Side-chain recognition between a minibinder and ZapA

A lone tryptophan sits among the hydrophobic helical residues of the binding site on ZapA, a cell division protein from Bacteroidota. An 83-residue minibinder was modelled against this site, with three helices on the target's helices and a short strand paired with a target strand. All structures here were predicted, and every verdict on binding was computed from them rather than measured.

Target sequence: MSELIPITITVGDRSYRIKVEPEHEESVRKTARFIHDKVQEFKQQFAGKDMQDYVSMALIWFATQNAQQVQGQLLSQELEEGFNRLDAMLDKQIAALGAEGNA

Starting binder, the initial lead: QREATPAELPLLFAAQANGVPPSAIEFDFDGDSPDELRALKRTTRLFYEAVLDALSPEGLEEAKGMSPEEHAAAVLERAKRRQ

In silico complex, binder last:
């Protein structure tokens, strides 16, 4: 098991401090660049929307392109796994802050 | 400040396509308030549900008449109307 290292990446208008396995650092940086570039492409093609819309479009685009090349059921399971993990991290942080704030 | 849109779910999903499991990435939420974190939960769920809608039979049928980019825009607009 590799130790996680901190890196900073940019997607859309936001910078993210994340921790990643060293073996995956370059892949994560390339992934962030890919999403960022696709978000900018949507921004150029679709006027009058906000950045949340462009990020959402990029995610939808990415998912549907992969569904046509792979089983949609497997793609849904991968998306659900990522969603559940992120949602759990957020719940944990909210609970920790509530306990400290309510001391 | 919410000038930047959260891309945590897109990053996790796209990274998994490159062989990086969701468990290999940890986000740092230091400095986010409980209200900001709750807003992130809502936005993340919106992204997730919009993608599931795009992958539904209805969403895939809609895609046949438009470019992939136009389809993504149409799915998002439908999801926003449901909110």
């Amino acid at each position: 098991m590799s130790e996680l290292i901190p890196i900073t990446i940019t997607v859309g208008d936001r910078s993210y401090r994340i921790k990643v396995e060293p073996e995956h650092e370059e892949s994560v940086r390339k992934t962030a660049r890919f999403i960022h570039d696709k978000v900018q492409e949507f921004k150029q093609q679709f006027a009058g929307k906000d950045m949340q819309d462009y990020v959402s479009m990029a995610l939808i685009w990415f998912a549907t392109q992969n569904a046509q090349q792979v089983q949609g059921q497997l793609l849904s399971q991968e998306l659900e796994e990522g969603f559940n993990r992120l949602d759990a991290m957020l719940d944990k942080q909210i609970a920790a802050l509530g306990a400290e704030g309510n001391a | 400040q919410r000038e930047a849109t959260p891309a945590e779910l897109p990053l996790l999903f796209a990274a998994q396509a490159n062989g990086v499991p969701p468990s290999a990435i940890e986000f740092d939420f230091d400095g986010d308030s409980p209200d900001e974190l709750r807003a992130l939960k809502r936005t993340t769920r919106l992204f997730y549900e919009a993608v599931l809608d795009a992958l539904s039979p209805e969403g895939l049928e809609e895609a046949k008449g438009m470019s992939p980019e136009e389809h993504a825009a149409a799915v998002l607009e439908r999801a926003k109307r449901r909110q």

The binder mutant Leu12→Gln/Asn18→Leu was predicted to be tolerated. In helix 1, residue 12 exchanged packing on the target's Gly82 for a glancing contact with Leu86, while leucine at 18 could not keep the hydrogen bond to ZapA's Thr31. Neither original contact appeared essential, and the starting design remained the current lead.

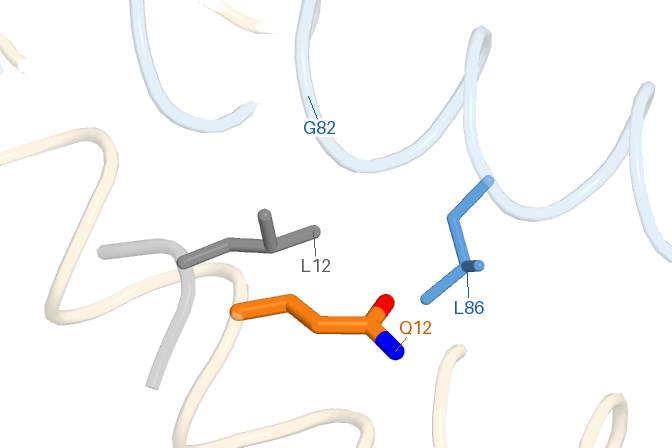
Leu12→Gln near the target's Gly82 and Leu86, with the old side chain gray, the new one orange and target residues blue. Only one of the repeated predictions is pictured each time, with dashes for its possible hydrogen bonds; the text follows the consensus of the predictions, so the two can differ.

Asp28→Trp/Val51→Tyr left predicted affinity about the same. On the binder's strand, tryptophan gave up a salt bridge to the target's Arg17 but kept the backbone hydrogen bond and added packing on ZapA's Pro6 and Lys19. In helix 2, tyrosine retained the target's Ala63 and reached Leu79 in place of Leu59 and Ile60. Gains may have offset losses.

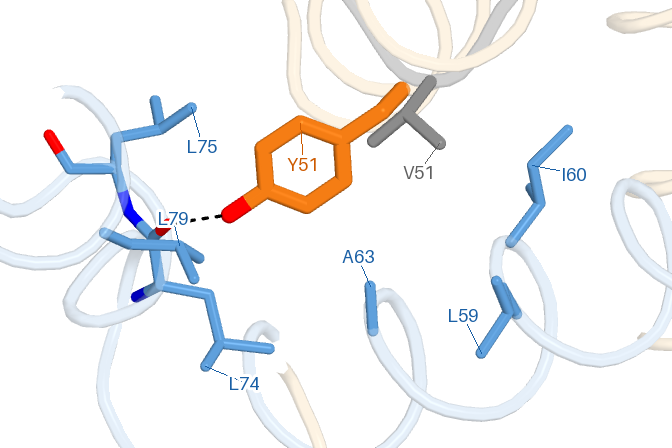
Val51→Tyr with the target's Leu59, Ile60, Ala63 and Leu79.

Pro21→Ile/Ser33→Asp matched the current lead in silico. Both positions lay in loops. Isoleucine settled against the target's Thr31, whereas proline had only grazed His24, and residue 33 stayed at the fringe of ZapA's Leu97.

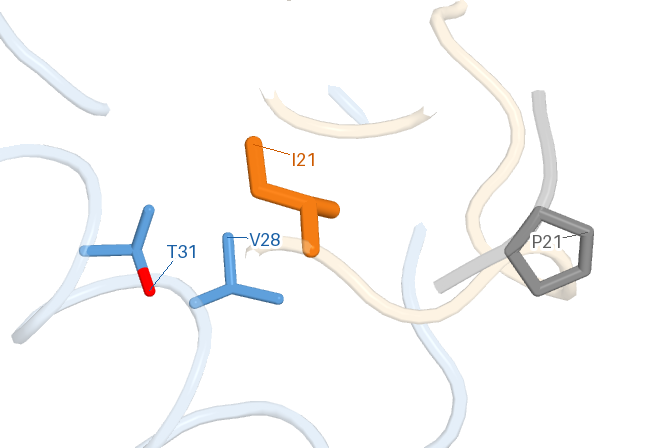
Pro21→Ile near the target's Val28 and Thr31, with the old binder laid onto the new pose.

By the model, Leu9→Ala/Ala24→Ser was about as likely to bind as the current lead. The shortened helix 1 side chain kept the target's Phe83 but lost Leu86. The loop serine made both backbone and side-chain hydrogen bonds with ZapA's Glu21, perhaps compensating for the lost hydrophobic contact.

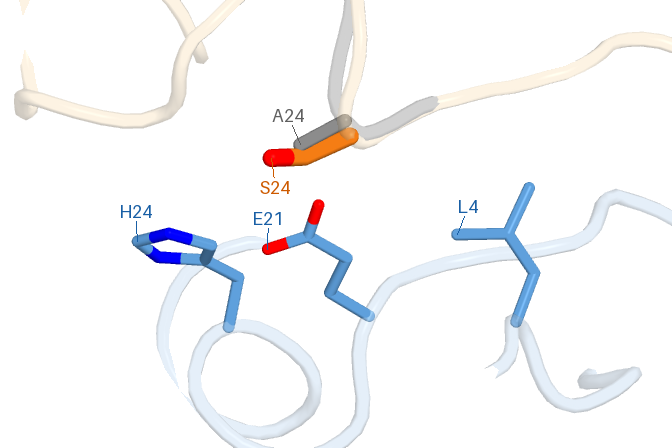
Ala24→Ser with the target's Leu4, Glu21 and His24.

Phe13→Ser/Glu69→Gly made little difference to predicted affinity. The helix 1 ring had rested on the target's Leu59, Ala63 and Leu79. The helix 4 glutamate had paired with ZapA's Lys38 and lain against Phe42, Phe46 and Trp61. Their replacements made only faint contacts, so the contacts did not explain the neutral result.

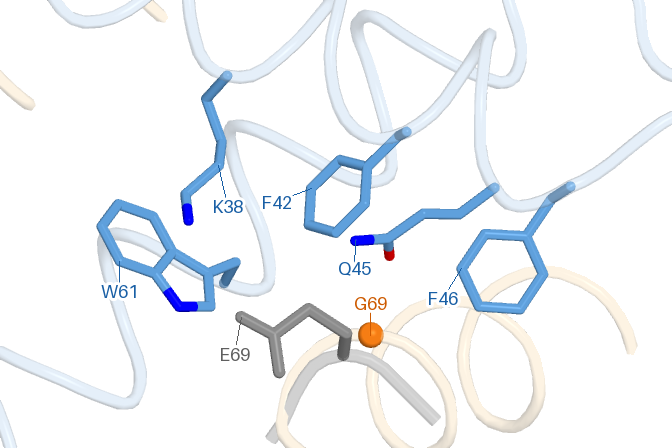
Glu69→Gly with the target's Lys38, Phe42, Phe46 and Trp61.

Ala14→Thr/Tyr48→Val was predicted neither to stabilize nor to destabilize the complex. In helix 1, threonine kept the target's Thr31 and traded Ile35 and Phe62 for Val28. In helix 2, valine still met ZapA's Phe83 but fell short of Leu79 and Glu80, suggesting that the full reach of tyrosine was dispensable.

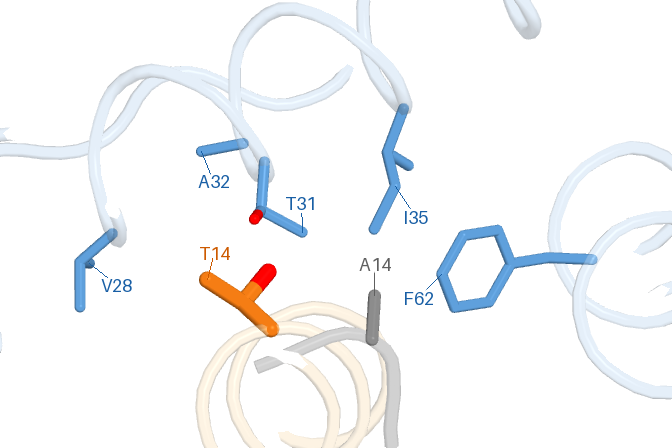
Ala14→Thr with the target's Val28, Thr31, Ile35 and Phe62.

Phe29→Leu/Glu70→Asp performed like the current lead in silico. The loop leucine preserved hydrophobic packing on the target's Met89 and Leu90, losing only Gln93. Either acid at 70, in helix 4, merely brushed ZapA's Phe46.

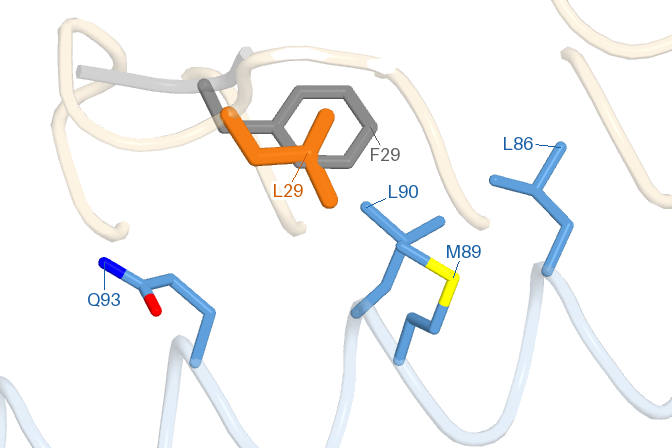
Phe29→Leu with the target's Met89, Leu90 and Gln93.

With Glu8→Leu/Asn18→Arg, predicted affinity was essentially unchanged. Leucine forfeited the helix 1 salt bridge to the target's Arg14 but still lay against Tyr16 and Leu86. Arginine maintained the hydrogen bond to ZapA's Thr31 and extended to Phe34. None of the substitutions so far was carried forward.

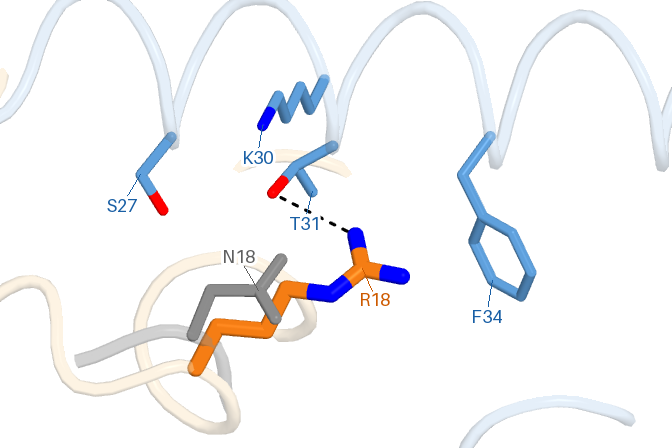
Asn18→Arg with the target's Thr31 and Phe34.

Phe47→Gly/Leu76→Phe outperformed the current lead in silico. Glycine removed a helix 2 ring that had rested on the target's Ser56 and Leu59, while the new ring in helix 4 took over leucine's contacts with ZapA's Asp53, Ser56 and Met57. The binder's Pro6 also gained packing on the target's Gln52 and Val55. This stretch may accommodate an aromatic ring better from position 76 than from 47, although neither substitution was tested alone. The mutant became the current lead.

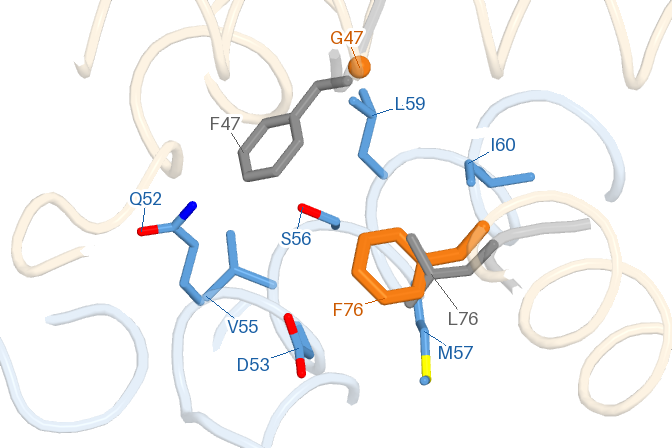
Leu76→Phe and Phe47→Gly with the target's Asp53, Ser56, Met57 and Leu59.

On that background, Thr5→Ala/Ala17→Asn was predicted to be tolerated. Loop residue 5 lost the target's Val55 but kept its hydrogen bond to Tyr16, which needed only the binder's backbone. In helix 1, asparagine stayed on ZapA's Phe62 and added a hydrogen bond to Asn66. The pair was not retained.

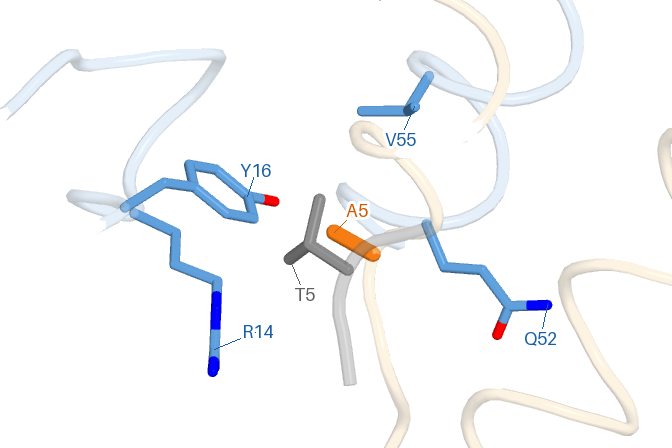
Thr5→Ala with the target's Tyr16 and Val55.

Predicted affinity was lower for Val20→Arg/Leu55→Phe. The loop arginine kept valine's contact with the target's His24 and added a hydrogen bond, and the helix 2 phenylalanine met ZapA's Thr64 and Ala67 just as leucine had. These contacts did not explain the decline. However, the binder's Ala24 lost its backbone hydrogen bond with the target's Glu21, and its Pro22 stopped packing on the target's Arg85, so a disturbed loop may have contributed. The current lead stood.

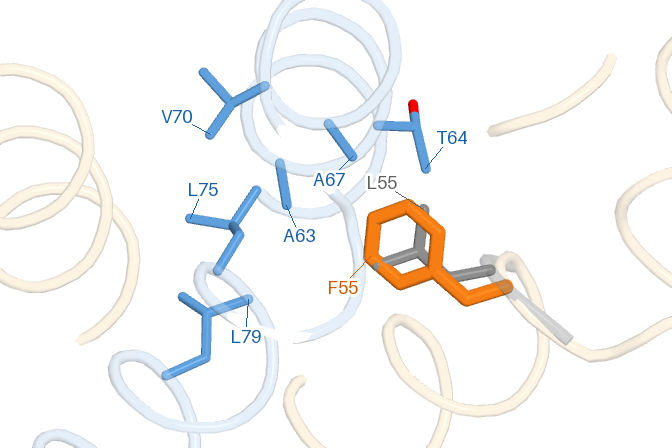
Leu55→Phe with the target's Thr64, Ala67 and Val70.

Arg2→Ser/Ala15→Asn was no more or less likely to bind, by the model. Residue 2, in the opening loop, went from no steady contact to skimming the target's Arg14. In helix 1, asparagine reached ZapA's Val28 and Thr31, where alanine had scarcely met Thr31. Neither substitution was kept.

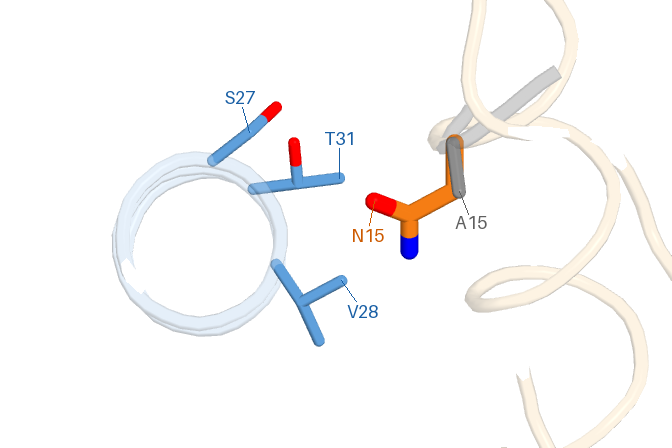
Ala15→Asn with the target's Ser27, Val28 and Thr31.

Glu8→Leu/Leu40→Met came out level with the current lead in silico and was set aside. Leucine at 8 again reproduced glutamate's packing on the target's Tyr16 and Leu86, suggesting that charge mattered little there. Methionine in helix 2 replaced one hydrophobic contact with ZapA's Leu90 by another.

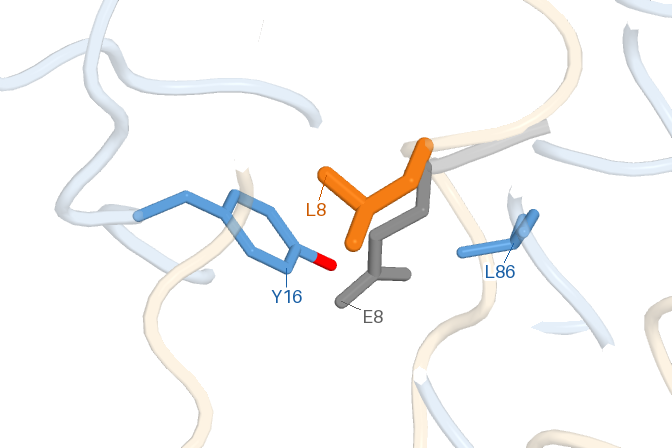
Glu8→Leu with the target's Tyr16 and Leu86.

Predicted affinity was far higher for Glu3→Pro/Pro10→Leu. In helix 1, Pro10 had packed only on the target's Leu59, whereas leucine engaged Ile35, Ala58 and Leu59 together. Nearby, the binder's Pro6 gained ZapA's Ser56 and Leu59, although its Thr5 lost the hydrogen bond to the target's Tyr16. Leucine probably filled a hydrophobic recess, and it also restored a backbone amide hydrogen that proline lacks. Loop residue 3 had no steady contact in either form, making Leu10 the likelier cause, though an effect of Pro3 on loop shape could not be excluded. Both substitutions passed into the current lead.

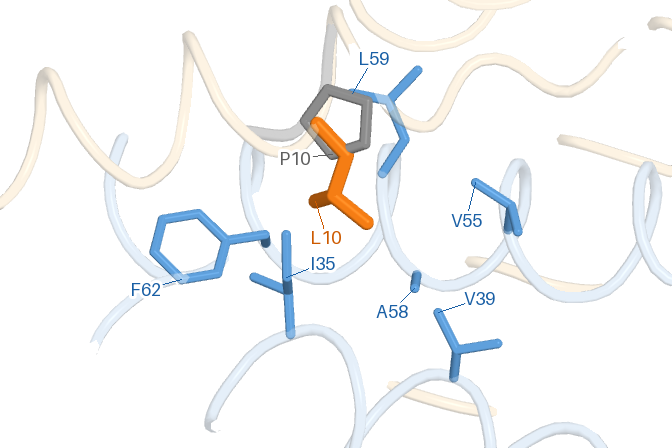
Pro10→Leu with the target's Ile35, Ala58 and Leu59.

Ala15→Val/Ala73→Leu was predicted to be neutral. Valine, like asparagine before it, reached the target's Val28 and Thr31. In helix 4, leucine met the same ZapA residues as alanine, Phe46 and Met57. Both sites seemed to accept extra bulk without rewarding it, and the alanines stayed.

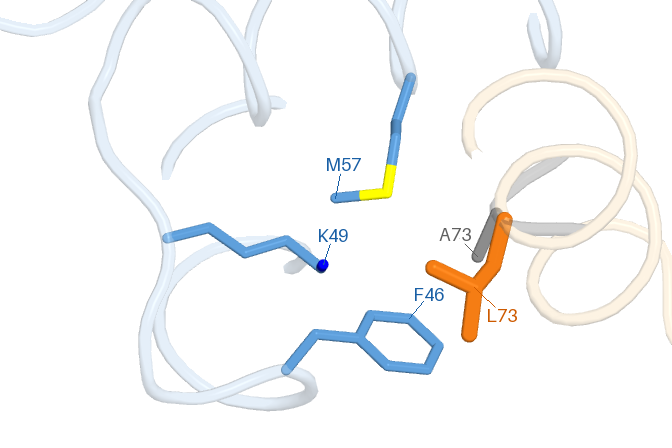
Ala73→Leu with the target's Phe46, Lys49 and Met57.

Thr44→Phe/Val51→Leu was predicted to be severely damaging. In helix 2, phenylalanine added the target's Leu90 to threonine's contacts with Phe83 and Leu86, while leucine kept ZapA's Ala63 but lost Leu59 and Ile60. The binder's Thr5 and Pro6 also shed contacts. Tyrosine at 51 had given up the same partners without penalty in an earlier background, so that loss was an incomplete explanation. The ring at 44, alone or with Leu51, may have crowded the interface. The pair was rejected.

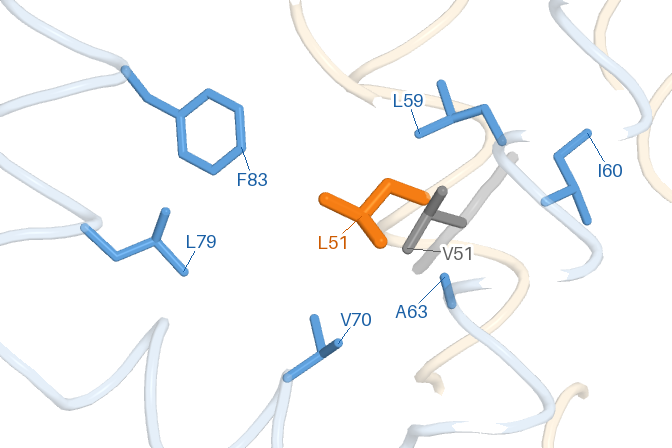
Val51→Leu with the target's Leu59, Ile60 and Ala63.

The best design overall carried Glu3→Pro/Pro10→Leu/Phe47→Gly/Leu76→Phe. It far outperformed the starting design in silico, and its interface was predicted with confidence.

Final binder: QRPATPAELLLLFAAQANGVPPSAIEFDFDGDSPDELRALKRTTRLGYEAVLDALSPEGLEEAKGMSPEEHAAAVFERAKRRQ

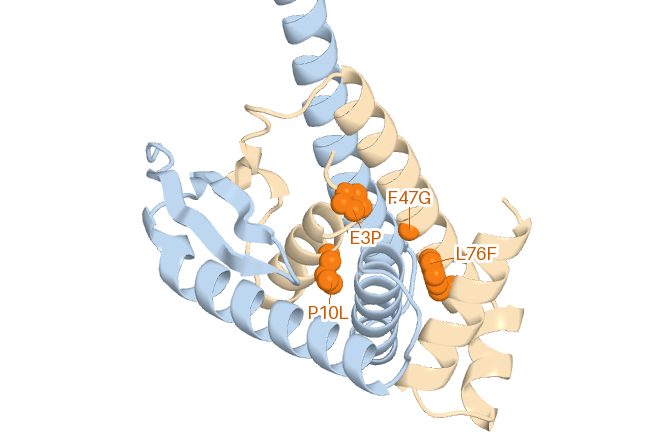
The whole final complex, with the target pale blue, the binder pale orange and side chains that differ from the start as orange spheres.

The predictions favored a binder that covered ZapA's central hydrophobic helix from several sides. Leucine at 10 reached the target's Ile35, Ala58 and Leu59, and phenylalanine at 76, accompanied by glycine at 47, lay on the target's Ser56, Met57 and Ile60. The binder's Leu9, Phe27, Phe29, Leu37 and Leu40 supplied nonpolar cover for the target helix running from Phe83 to Ile94. Around this core, the best model paired backbones at binder positions 24, 26 and 28, and matched the binder's Lys41, Glu77 and Lys80 with opposite charges, though those three were never varied.

The predictions were permissive at binder positions 8, 15 and 18, and an added hydrogen bond or peripheral contact was no guarantee of improvement. They disfavored combining arginine at 20 with phenylalanine at 55 and, most strongly, enlarging 44 and 51 together, where the best design kept compact threonine and valine.